# Nanobody edits against a family I36 peptidase inhibitor

The target is a peptidase inhibitor of family I36 from Kitasatospora sp. MMS16-BH015.

Target sequence: MSTPAVSKKIALLGLAAASVLAGPAPAEAATTSVKVVRGHGLEACPADYLCLYENPDYNGSADARIWVIGEGKVDSLAASGGDDVARSAYMNANNRNARAYLYAEHAEHGAAVRMDQQVRRRLPAMDDLNGREENGDKVSHLNFDRQVSSTVFWRS

Starting nanobody, numbered sequentially: QVQLVESGGGLVQAGGSLRLSCAASGYTSDIFDMGWFRQAPGKEREGVAAMDLVFGDTLYADSVKGRFTISRDKGKNTVYLQMDSLKPEDTATYYCAAIEVKDDSPATIHWGQGTQVTVSS

The predicted pose of the binder on its target:
């Protein structure tokens, strides 16, 4: 509910309470799509970001790469070294309407997995997920381990 | 420059039906969510129905469940709101909305101009 005041009506899914946009100034509307850091654990993912982790369980207890992704589309993780690498994920955004899509192919093609506040914002492993094929068919038991190539993320 | 155009509003007796349409034009491949909001005079705009365009899942306000159905036409960038069993309380201006997400930027919500629905007793 704690919505920034000027982010208006972005929450089409989450109609309950119509968390009105009105977010305060978009404090750090990120224009940098992907930063790569080293770390481990959920605490290594900054607030209001989507994080993809090189290893399962958010890199366990050993530092490894984390792709820290701001709002928007990332058509390819290849330039950051993240294409077909991630094995766990965390969407560290608490707004009810935050959502991420993880895609198996570049430019938002291929099978997809959704992360949201209502179902799942943490993926400690990605080898057995509910998702959707590009043709729209829902699929269970989808293996997305090391499959993510593009992303879409918004937090309000 | 996404634009949304609503149609299908009007005056109808309680118990009747209307079907609203929302056609999206411009560059629409970056639209990930679409839905309907409504606003009655003196009230805040409230969500009515929405569809996740990637997964096809739908969501409805409790006040319209079982009476309203959102659907889409995949061959055209058009969503519909079928409104059955209309009540005077459904009287409002209905707005189509869409969420656009572009590279490296916050999402943008686009709004239509609204279409009036009036349900008389």

Nothing here is measured: all structures and effects on binding are predicted.

## CDR3 and its neighboring loops

Is K102G+D103V predicted to bind better than the starting design, the initial baseline?

Prediction: No, comparably, so the baseline stays. Binder Gly102 keeps the hydrogen bond that Lys102 makes to target Lys73, since it joins two backbones. Val103 rests against that lysine and removes a negative charge near target Asp75. However, the pose shifts and binder Asp30 approaches target Glu108, perhaps trading one repulsion for another.

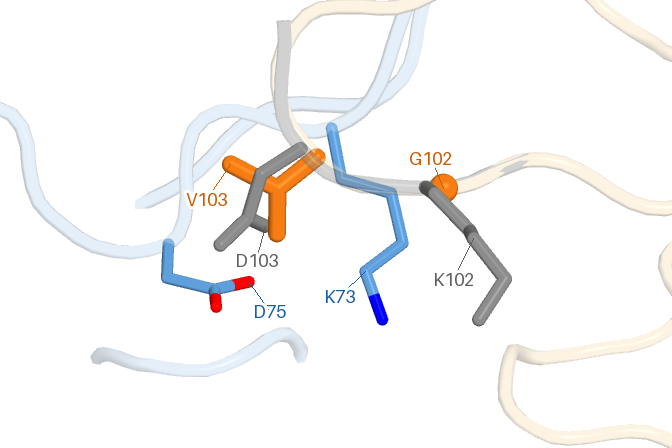
K102G+D103V with target Lys73 and Asp75, showing old side chains in gray, new ones in orange and target residues in blue. These views use one predicted model apiece and draw its polar contacts as dashes; the text counts only contacts that most of the models share.

Is modelled binding preserved in D33T+V101L?

Prediction: No, it is greatly reduced. Threonine cannot replace the salt bridge from CDR1 Asp33 to target Arg99, and leucine may crowd the spot where CDR3 Val101 meets target Gly72, Val152 and Trp154. The candidate has no reliable pose, and either edit could be responsible.

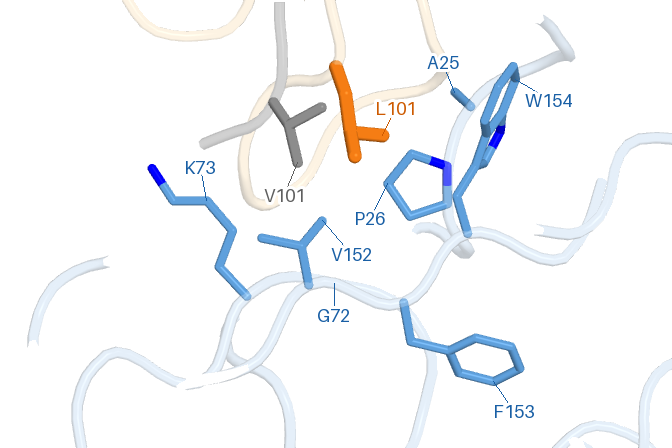
V101L with target Gly72, Val152 and Trp154.

Where does A97V+K102N stand relative to the baseline?

Prediction: Far behind. Binder Ala97 has no lasting target contact, and Lys102 bonds to target Lys73 through backbone atoms that asparagine also has. These contacts do not explain why the candidate lacks a dependable pose.

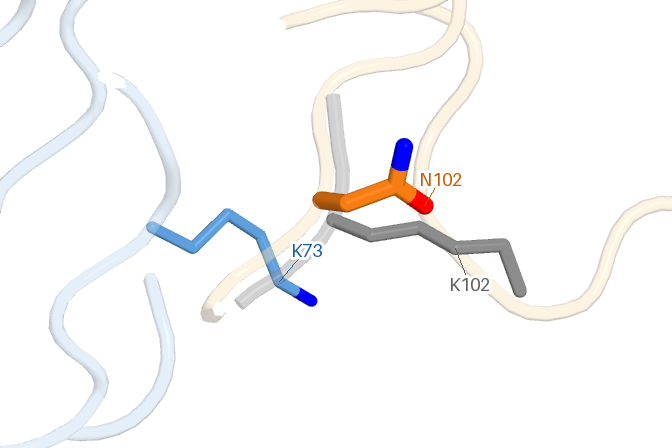
K102N, overlaid on the baseline pose, with target Lys73.

What is the verdict on D33I+M34K+D52G+I109V: tighter, looser or the same predicted binding?

Prediction: Much looser. In the baseline, CDR2 Asp52 forms salt bridges with target Arg99 and Arg114 and hydrogen-bonds to target Tyr101. Removing both it and binder Asp33 plausibly leaves Arg99 without a countercharge. Binder Met34 makes no steady contact and Ile109 only grazes target Lys8. No trustworthy pose emerges to show the replacements at work.

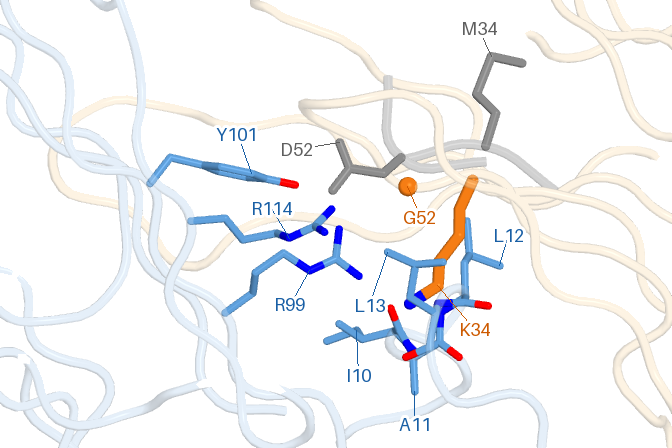
D52G+M34K, overlaid on the baseline pose, with target Leu12, Arg99, Tyr101 and Arg114.

Is F32Y+K102G+D103N+I109Y predicted to be the better binder?

Prediction: Yes, and it becomes the baseline. In a shifted pose, CDR1 Tyr32 keeps phenylalanine's packing against target Tyr101, Val152 and Trp154, though not Lys73. CDR3 Gly102 retains the backbone bond. Neutral Asn103 hydrogen-bonds to target Asp75, where aspartate faced a like charge, and to the Lys73 backbone. The binder's longer Tyr109 reaches the backbone of target Ser156. The new bonds may explain the gain, but no edit is isolated.

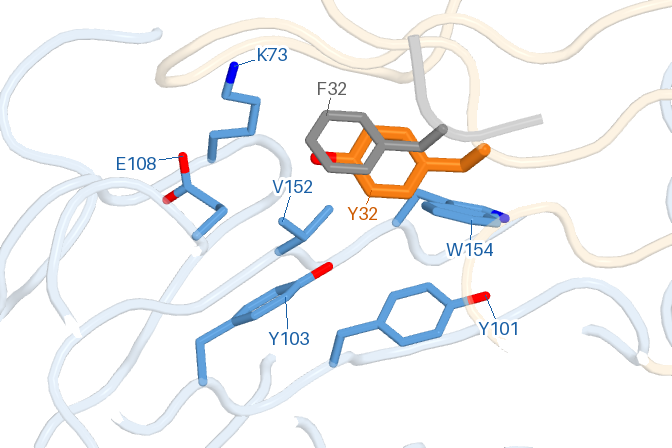
F32Y with target Lys73, Tyr101, Val152 and Trp154.

Does predicted binding hold up with D52S+D104S?

Prediction: No, it falls sharply. Serine at binder position 52 cannot form salt bridges with the target's arginines. The other edit replaces CDR3 Asp104, which hydrogen-bonds to target Ser33 and the Lys73 backbone. Without a credible pose, the two effects remain unclear.

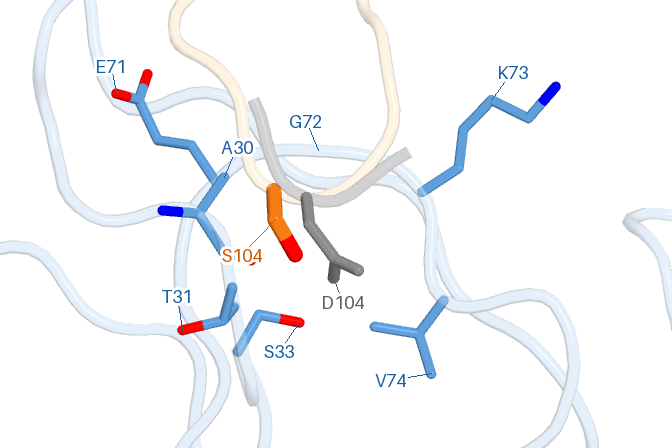
D104S, overlaid on the baseline pose, with target Ser33 and Lys73.

Where does I99K+D104N rank against the baseline?

Prediction: Ahead, so both edits carry forward. Binder Lys99 lies against target Trp154 as isoleucine did, and adds a hydrogen bond to the target's Ser156 backbone. Its hydrocarbon stem and polar tip seem to suit both roles. Binder Asn104 keeps the backbone bond to target Lys73 but leaves Ser33. As the pose shifts, binder Asn103 loses its bond to target Asp75, which therefore appears dispensable.

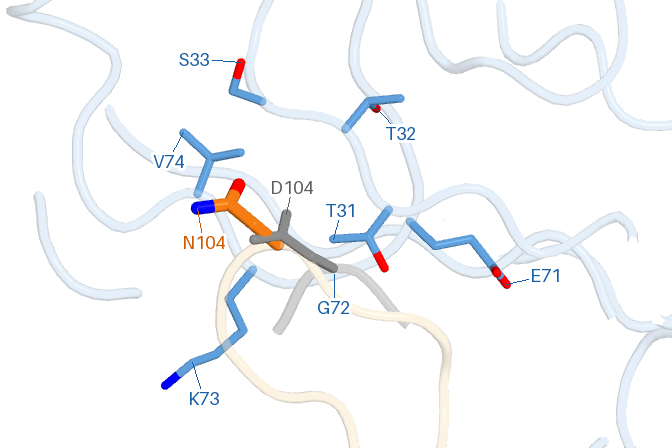
D104N with target Ser33, Glu71, Gly72 and Lys73.

Is binding with S105A+T108S expected to be tighter, looser or the same?

Prediction: About the same, and neither edit is kept. Despite a shift in pose, binder Ala105 makes the same backbone bonds to target Glu71 and Gly72 as serine, so the hydroxyl seems unnecessary. Binder position 108 has no stable target contact before or after.

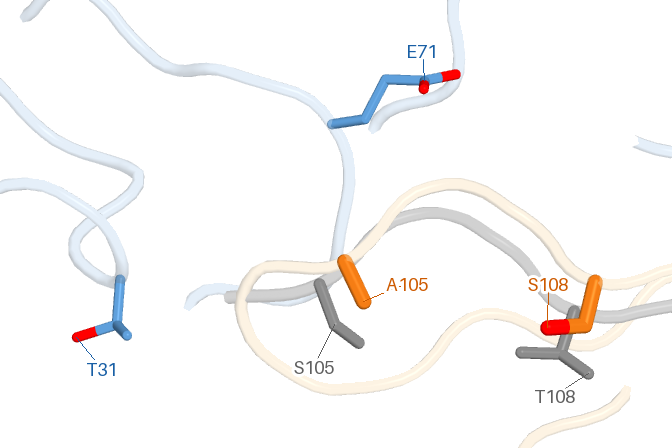
S105A+T108S with target Thr31 and Glu71.

## CDR2 and the target's strands

Is D52V+D57P predicted to improve on the baseline?

Prediction: No, it is far worse. Binder Asp52 pairs with target Arg99 and Arg114, and Asp57 with target Arg114 and Lys138. Two nonpolar replacements offer this basic patch no negative charge, and proline may also distort the loop. The candidate finds no convincing pose.

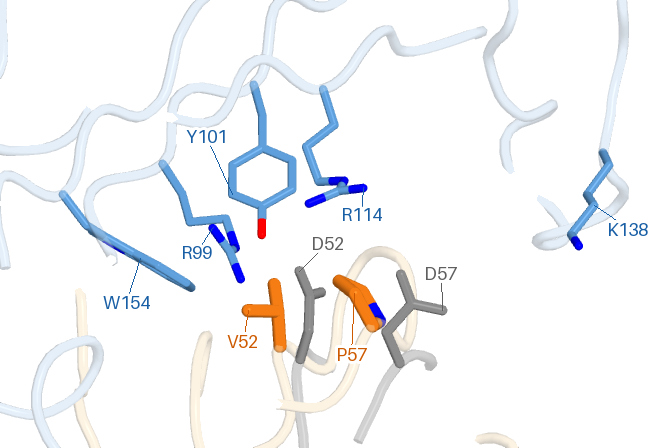
D52V+D57P with target Arg99, Tyr101, Arg114 and Lys138.

Is computed binding preserved in D30S+D52R?

Prediction: No, it drops steeply. Binder Ser30 keeps only a hydrogen bond to target Lys73, where aspartate made a salt bridge. Binder Arg52 loses aspartate's salt bridges and puts a positive charge against target Arg99, which binder Lys99 also approaches as the pose shifts. Repulsion where there was attraction is a likely cause.

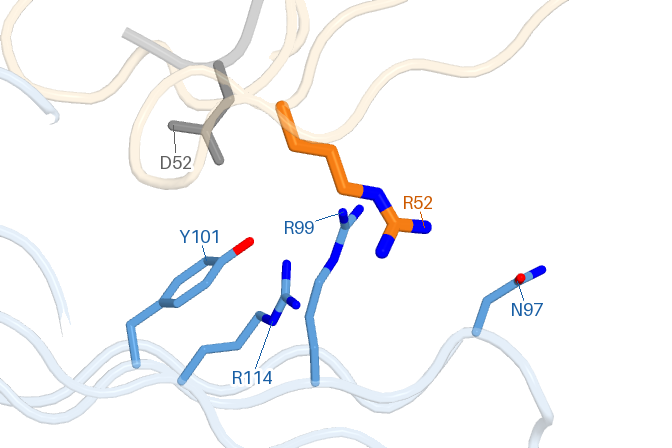
D52R with target Asn97, Arg99, Tyr101 and Arg114.

How does D30N+Y32R+F55W+S105N compare with the baseline?

Prediction: It falls far behind. The binder gives up the Asp30 charge facing target Lys73 and the Tyr32 ring lying on target Tyr101, Val152 and Trp154. Tryptophan may be too bulky where binder Phe55 fits against target Tyr101, Ala112 to Arg114, Gly131 and Arg132. Binder Asn105 could in principle keep serine's backbone bonds, but the pose is too uncertain to tell.

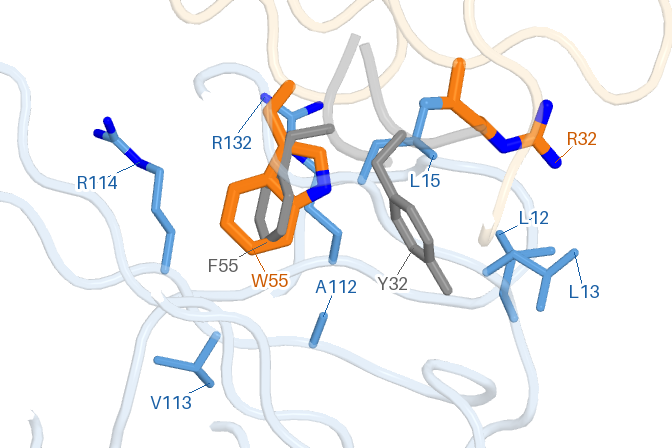
F55W+Y32R with target Ala112, Val113, Arg114 and Arg132.

What is the verdict on D52I+V54I: tighter, looser or unchanged modelled binding?

Prediction: Far looser. Binder Val54 touches target Tyr101 and makes a backbone hydrogen bond to Arg132, and isoleucine adds bulk there. At binder position 52 it removes the charge, a likelier problem given the other candidates lacking Asp52. No reliable pose is available to check this.

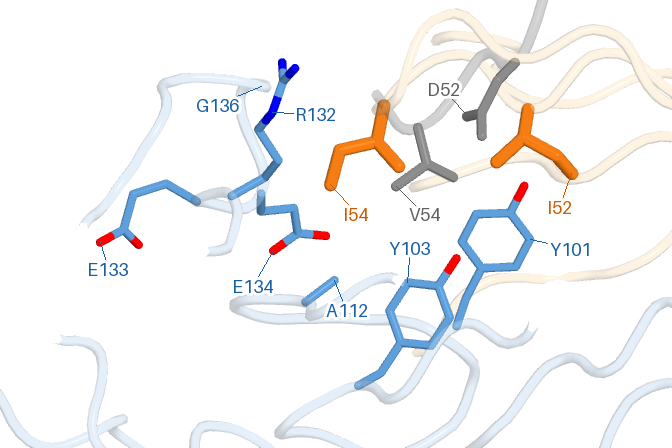
V54I+D52I with target Tyr101, Tyr103, Ala112 and Arg132.

Is D57Q+L59H+G102Y+A107M predicted to be the stronger binder?

Prediction: No, it is much weaker. The nanobody sits differently. Its Gln57 only brushes target Arg114, losing aspartate's salt bridges to Arg114 and Lys138, and its Tyr102 loses glycine's backbone bond to target Lys73. Binder Met107 drops alanine's faint contacts, while position 59 has no steady contact in either design. Weakened anchoring in both CDR2 and CDR3 may account for the result.

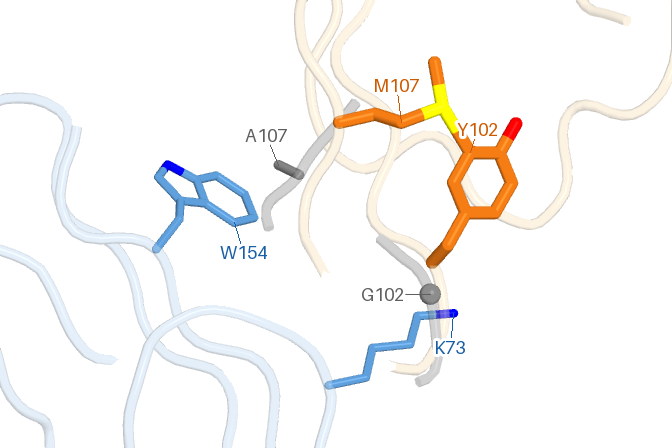
G102Y+A107M with target Lys73 and Trp154.

## CDR3 along the target's Glu71 loop

Is predicted binding preserved in E100S+S105A?

Prediction: Preserved and improved, making this the baseline. Binder Ala105 keeps the backbone bonds to target Glu71 and Gly72, and position 100 has no steady contact as either residue. In the shifted pose, binder Phe55, Asn103 and Ala107 gain packing against target Lys138, Lys73 and Trp154 respectively, while some contacts go, including binder Lys99's bond to target Ser156. The benefit may be indirect, through how the loop sits, and neither edit is tested alone.

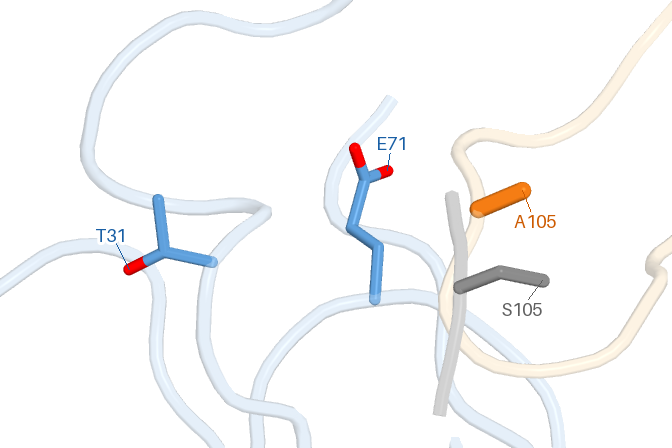
S105A with target Thr31 and Glu71.

Where does P106R+T108M stand against the baseline?

Prediction: Level, so the baseline stays. Binder Arg106 skims target Glu71, as proline did, along with Ala25 and Pro26. Binder Met108, like threonine, finds no lasting partner. Binder Lys99 regains its bond to target Ser156 while Ala105 loses its bond to target Glu71, changes that may cancel.

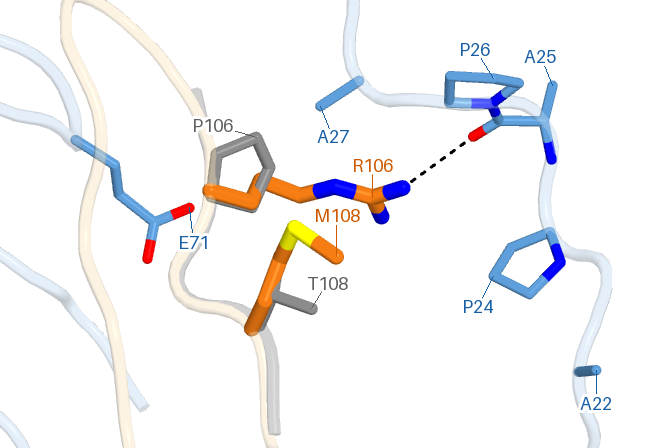
P106R+T108M with target Ala25, Pro26 and Glu71.

## The interface as a whole

The best design carries F32Y+I99K+E100S+K102G+D103N+D104N+S105A+I109Y. It is predicted to bind far better than the start, with a confidently modelled interface.

Its sequence: QVQLVESGGGLVQAGGSLRLSCAASGYTSDIYDMGWFRQAPGKEREGVAAMDLVFGDTLYADSVKGRFTISRDKGKNTVYLQMDSLKPEDTATYYCAAKSVGNNAPATYHWGQGTQVTVSS

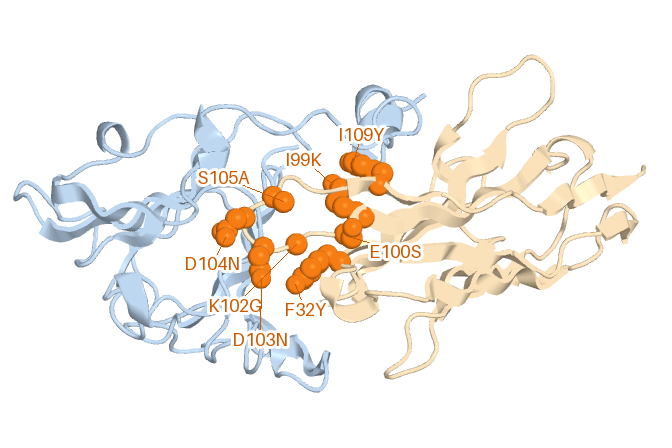
The whole complex, with the target pale blue, the binder pale orange and side chains that differ from the start as orange spheres.

The predictions favor aspartates at binder positions 33, 52 and 57, facing target Arg99, Arg114 and Lys138, and at position 30, facing target Lys73. The case is strongest for Asp52: candidates with glycine, serine, valine, arginine or isoleucine there all fare far worse, although each carries other edits.

They also favor aromatic rings at binder positions 32 and 55 and compact valines at 54 and 101, which together cover the surface around target Tyr101, Val152 and Trp154. In CDR3, the favored design uses small residues at 102 and 105 to pair backbones with target Glu71 to Lys73, and neutral polar residues in place of acids at 100, 103 and 104. Its Lys99 and Tyr109 each combine packing with hydrogen bonding to the target backbone.

The predictions argue against stripping acids from CDR1 and CDR2, placing positive charge at binder position 52, or adding bulk at 55, 101 or 102, though these cautions all rest on combined edits.